User: A phenylalanine sits on a helix of holo-ACP synthase from Buchnera aphidicola, among aliphatic and basic side chains. How does this nanobody meet that site?

Target: MCIFGIGIDIVEIKRIRKIAFRLGDKLALRILSEAEQKEFLFQKNKISFLAKYFSIKEAASKALGMGIQKKISFKNFQIEKDSLGKPKLNLFKEAKKIALLNKIKFIHVSFTDEKSYVSAIVIMEK

Starting nanobody: QVQLVESGGGLVQAGGSLRLSCAASRRDFHHYAMAWFRQAPGKEREFVAKIGGSDLSTTYGDSVKGRFTISRDNAEYLVYLQMDSLKPEDTAVYYCAAIFMGSDEVDESEFDYWGQGTQVTVSS

Advisor: Every structure and binding outcome here is a computed prediction, not a measurement. Numbering runs sequentially along each chain, without an antibody scheme.

That residue is the target's Phe54, touched by the binder's His31 in CDR1 and Phe100 and Met101 in CDR3. Nearby, binder Asp28 and Asp112 form salt bridges with target Arg15 and Arg30, respectively. This design is the baseline until a mutant outscores it.

User: What happens with aspartate 28 to asparagine plus glutamate 110 to tyrosine?

Advisor: Predicted affinity decreases, so the baseline stays. Asparagine lacks the charge that pairs Asp28 with target Arg15, while Glu110 in CDR3 only grazes target Arg30. Losing the salt bridge may matter, but the mutant has no reliable pose, and neither replacement is isolated.

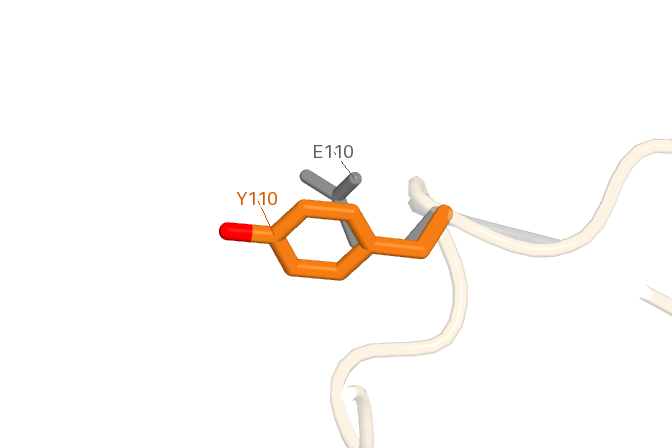
Glutamate 110 to tyrosine on the earlier pose, with the old side chain gray, the new orange, and no target residue (otherwise blue) near enough to draw. Only one of the repeated predictions is pictured each time, with dashes for its possible hydrogen bonds; some don't hold up in repeat predictions, and the text doesn't count them.

User: And phenylalanine 100 to valine?

Advisor: This mutant is expected to be a weaker binder. Phe100 lies against target Ile16, Ile19, Leu27 and Phe54. The mutant's placement is uncertain, but valine is probably too short to span that hydrophobic patch.

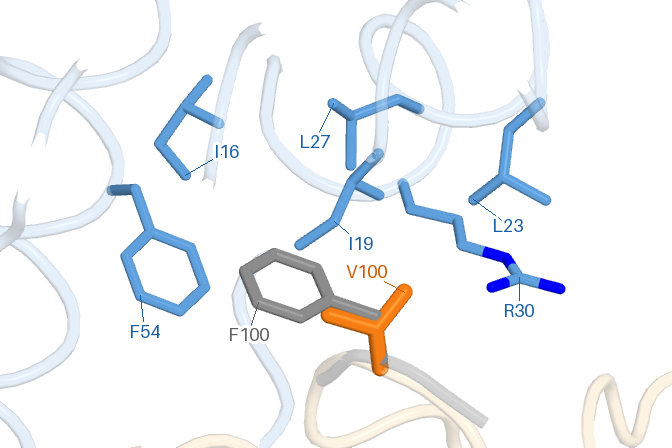
Phenylalanine 100 to valine, with target Ile16, Ile19, Leu27 and Phe54.

User: What about aspartate 28 to tryptophan?

Advisor: Predicted affinity increases greatly, making this the baseline. In place of the salt bridge, Trp28 rests against target Val11, Arg15, Ile16, Ile19 and Phe54. Burying this largely nonpolar surface under a broad ring plausibly outweighs the lost charge pair. The pose also shifts, and binder Arg26 no longer sits near the like charge of target Arg15.

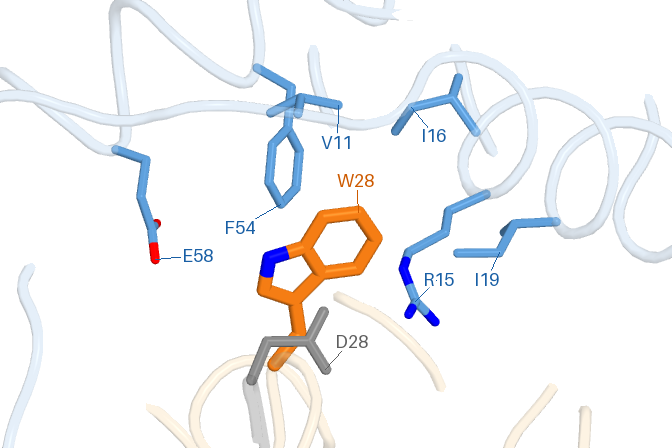
Aspartate 28 to tryptophan, with the old binder laid onto the new pose beside target Val11, Arg15, Ile16, Ile19 and Phe54.

User: How does histidine 31 to tyrosine fare with tyrosine 113 to arginine?

Advisor: It scores far below the baseline. His31 touches target Phe54 and Phe74 and hydrogen-bonds to Glu58, while Tyr113 in CDR3 leans on target Arg22. Tyrosine might crowd the first site and arginine repel at the second, but no dependable pose shows either.

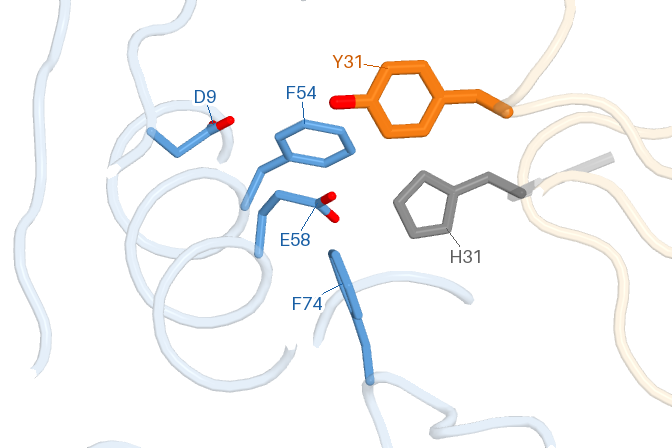
Histidine 31 to tyrosine, with target Asp9, Phe54, Glu58 and Phe74.

User: And serine 54 to glutamate, in CDR2?

Advisor: Predicted affinity is essentially unchanged, and serine stays. Ser54 brushes target Lys70 and Lys71, whereas glutamate settles against Lys71. The charges are complementary, but no salt bridge appears.

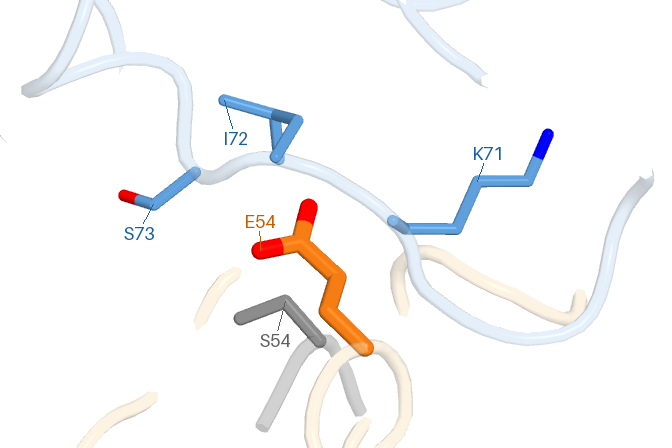
Serine 54 to glutamate, with target Lys71, Ile72 and Ser73.

User: What of phenylalanine 100 to leucine with tyrosine 113 to leucine?

Advisor: The mutant is predicted to bind much more weakly. In the baseline, Phe100 nestles among target Ile19, Leu23, Leu27 and Phe54, with a backbone hydrogen bond to Arg30, and Tyr113 meets target Arg22. The new contacts are uncertain, but hydrophobicity alone may not substitute for a flat ring at one or both positions.

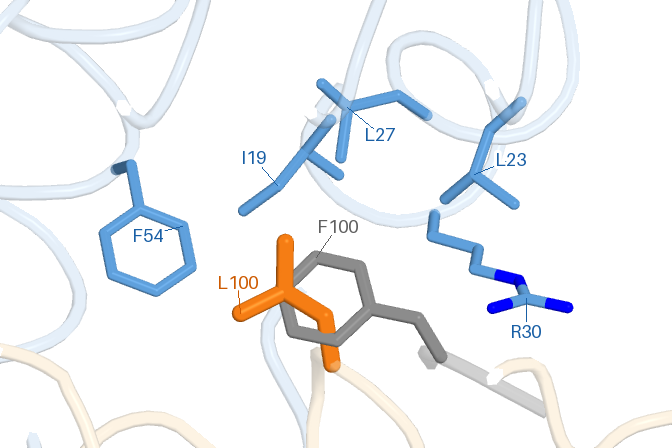
Phenylalanine 100 to leucine, with target Ile19, Leu23, Leu27, Arg30 and Phe54.

User: How about isoleucine 99 to leucine and methionine 101 to leucine?

Advisor: This mutant scores above the baseline, and both replacements carry forward. Position 99 skims target Arg30 either way. Leu101 keeps methionine's contacts with target Arg30, Phe54 and Phe74 but loses Ile31. The contacts do not explain the gain, although leucine's lower flexibility might contribute.

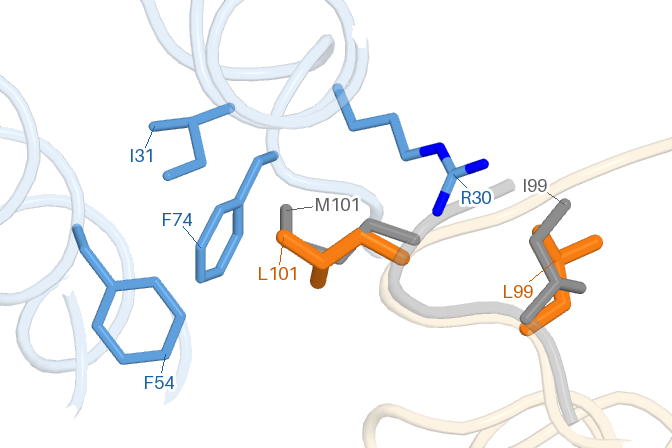
Methionine 101 to leucine and isoleucine 99 to leucine, with target Arg30, Ile31, Phe54 and Phe74.

User: What follows from arginine 27 to tyrosine plus aspartate 107 to proline?

Advisor: It is predicted to bind more tightly and becomes the baseline. In CDR1, Tyr27 lies against target Arg15 as arginine does, but without bringing positive charges together. Position 107 in CDR3 makes no lasting contact before or after, though proline could stiffen the loop. Elsewhere, binder His31 gains packing with target Glu58, Glu110 a salt bridge with target Lys26, and Tyr113 contact with target Leu23. Either replacement could be responsible.

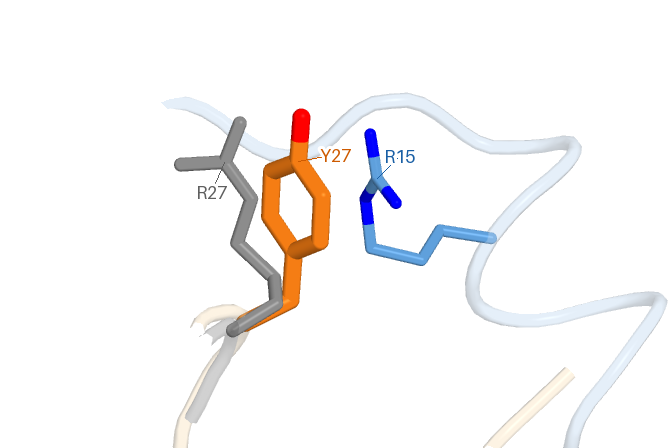
Arginine 27 to tyrosine, with target Arg15.

User: And serine 54 to alanine with phenylalanine 100 to isoleucine?

Advisor: Predicted affinity decreases sharply. The mutant cannot be placed reliably. Ser54 has no persistent contact in this baseline, so suspicion falls on removing the Phe100 ring from its hydrophobic patch, consistent with the valine result.

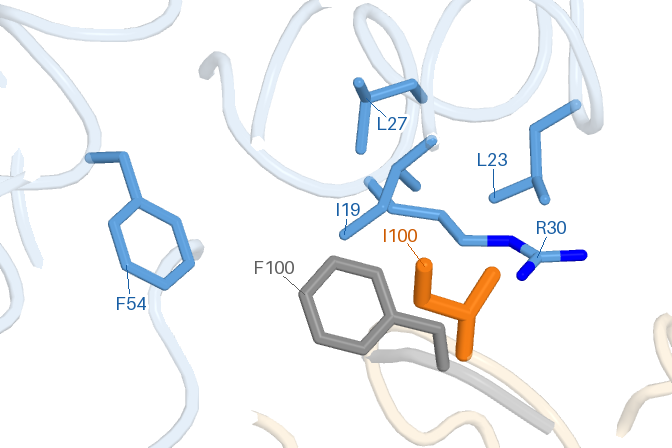
Phenylalanine 100 to isoleucine, laid onto the earlier pose beside target Ile19, Leu23, Leu27, Arg30 and Phe54.

User: What does leucine 101 to aspartate do?

Advisor: The mutant is expected to be a far weaker binder. Leu101 sits against target Arg30, Phe54 and Phe74. Aspartate might seem a partner for the arginine, but burying a charge beside aromatic rings is probably too costly. No trustworthy pose emerges.

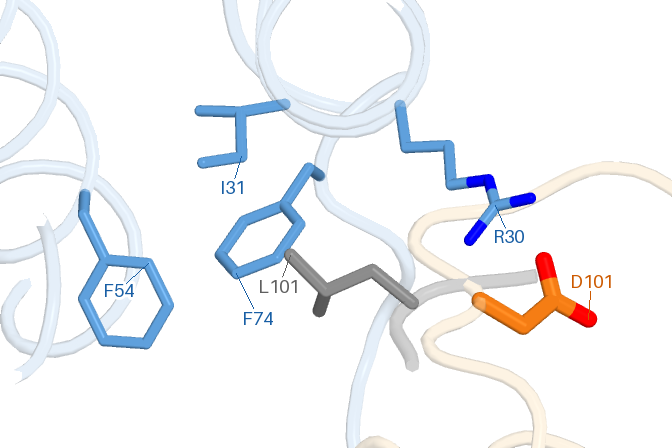
Leucine 101 to aspartate, with target Arg30, Ile31, Phe54 and Phe74.

User: What about phenylalanine 100 to tryptophan with glycine 102 to threonine?

Advisor: That scores far below the baseline. Tryptophan may be too bulky for the patch that phenylalanine occupies. Gly102 hardly reaches target Arg30, but threonine could restrict the loop's backbone. With the pose unresolved, both explanations remain open.

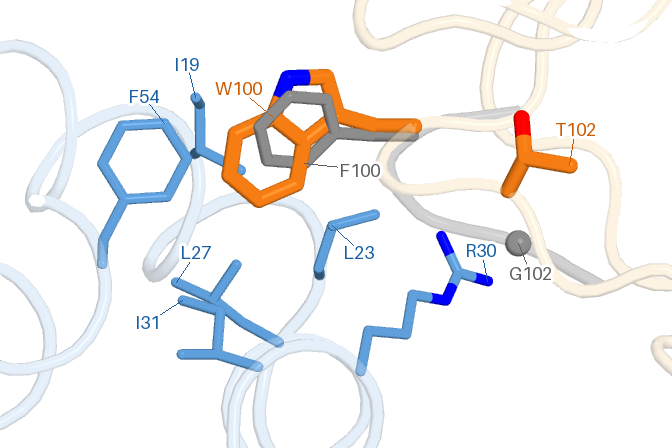
Phenylalanine 100 to tryptophan and glycine 102 to threonine, with target Ile19, Leu23, Leu27, Arg30, Ile31 and Phe54.

User: And histidine 30 to tyrosine with leucine 101 to glycine?

Advisor: Much weaker binding is predicted. His30 in CDR1 hydrogen-bonds to target Glu58, which tyrosine may not reproduce, and glycine has no side chain to offer target Phe54 and Phe74. The modelled complex is too uncertain to confirm either loss.

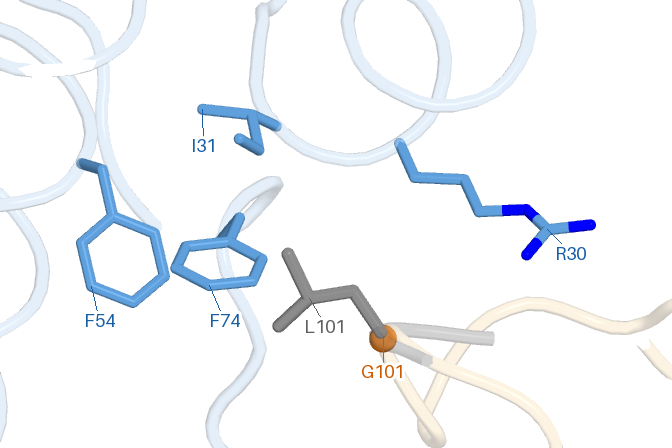
Leucine 101 to glycine, with target Arg30, Ile31, Phe54 and Phe74.

User: How does tyrosine 27 to arginine fare with leucine 101 to phenylalanine?

Advisor: Predicted affinity decreases steeply. Arg27 again puts positive charge beside target Arg15, and binder Tyr113 loses touch with target Leu23. Phe101 keeps leucine's partners and adds target Ile31, so touching more residues need not mean a better fit.

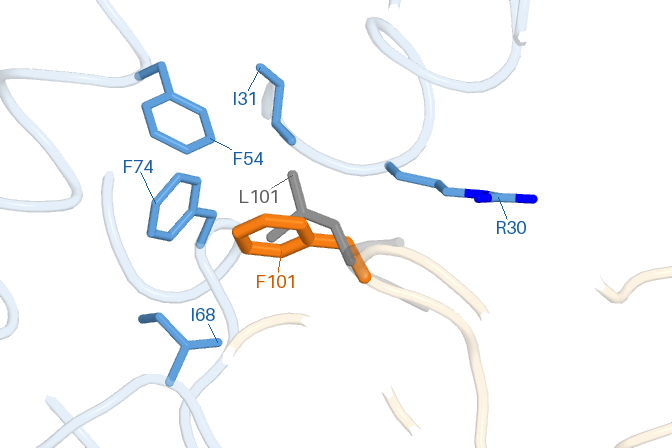
Leucine 101 to phenylalanine, with target Arg30, Ile31, Phe54, Ile68 and Phe74.

User: And tyrosine 27 to arginine with leucine 101 to methionine?

Advisor: It scores below the baseline, though less severely. The like charges meet again, and Met101 touches the same target residues as Phe101. Since the two mutants differ only at 101, methionine appears better tolerated there, perhaps because a rigid ring fits awkwardly.

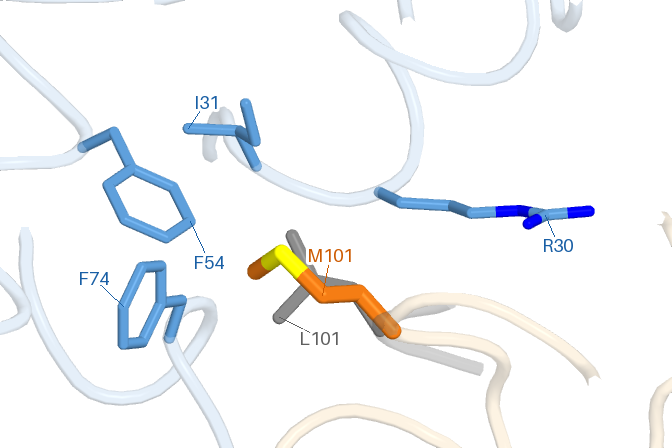
Leucine 101 to methionine, with target Arg30, Ile31, Phe54 and Phe74.

User: What about tyrosine 27 to asparagine with leucine 101 to glycine?

Advisor: This mutant is predicted to bind far more weakly. Asn27 loses steady contact with target Arg15, while Gly101 gives up target Phe54 and Phe74 and only grazes Arg30. Binder Leu99 now leans on that arginine, apparently without making up the loss.

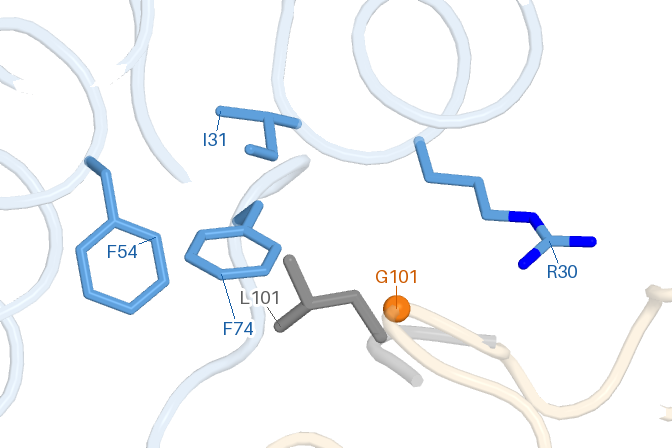
Leucine 101 to glycine, beside target Arg30, Ile31, Phe54 and Phe74.

User: And tyrosine 27 to leucine with aspartate 55 to asparagine?

Advisor: It is expected to be a weaker binder, so the baseline stands. Binder Leu27 fails to keep tyrosine's contact with target Arg15. Asn55 in CDR2 still touches target Lys71 but lacks the complementary charge. Either change may account for the decline, despite a new contact between binder Asp104 and that lysine.

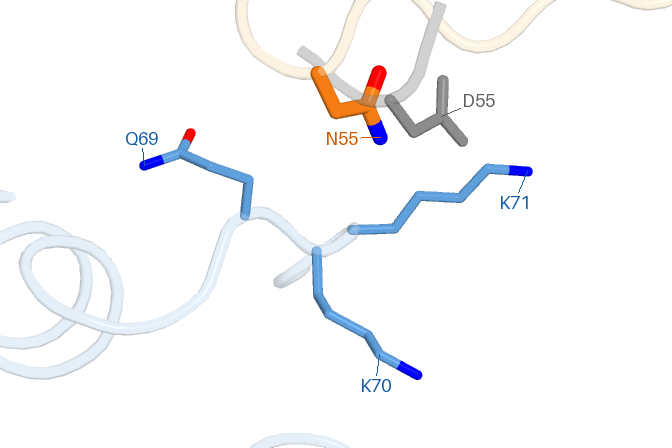
Aspartate 55 to asparagine, with target Gln69, Lys70 and Lys71.

User: Which design comes out best overall?

Advisor: The best combines arginine 27 to tyrosine, aspartate 28 to tryptophan, isoleucine 99 to leucine, methionine 101 to leucine and aspartate 107 to proline. Its predicted affinity is far above the starting design's, with moderate confidence in the modelled interface.

Final nanobody: QVQLVESGGGLVQAGGSLRLSCAASRYWFHHYAMAWFRQAPGKEREFVAKIGGSDLSTTYGDSVKGRFTISRDNAEYLVYLQMDSLKPEDTAVYYCAALFLGSDEVPESEFDYWGQGTQVTVSS

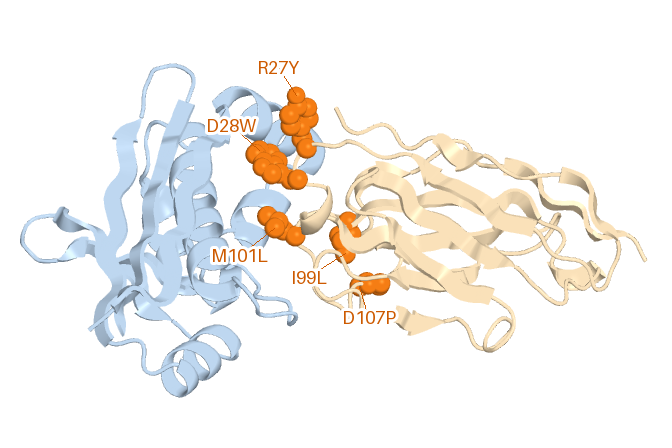
The whole final complex, with the target pale blue, the binder pale orange and side chains that differ from the start as orange spheres.

User: What does this target want from a binder?

Advisor: The predictions favor well-fitted hydrophobic side chains around target Phe54. On the binder, that means tryptophan at 28, the only gain traced to a single replacement, phenylalanine at 100, and a medium aliphatic residue such as leucine at 101.

Around that core, the favored design sets Tyr27 and Tyr113 against target arginines, His30 and His31 at target Glu58, and Glu110 and Asp112 opposite target Lys26 and Arg30, though their separate contributions are not established.

The predictions argue against valine at 100 and aspartate at 101. Less directly, the combined replacements disfavor leucine, isoleucine or tryptophan at 100, glycine or phenylalanine at 101, and arginines facing the target's Arg15 or Arg22.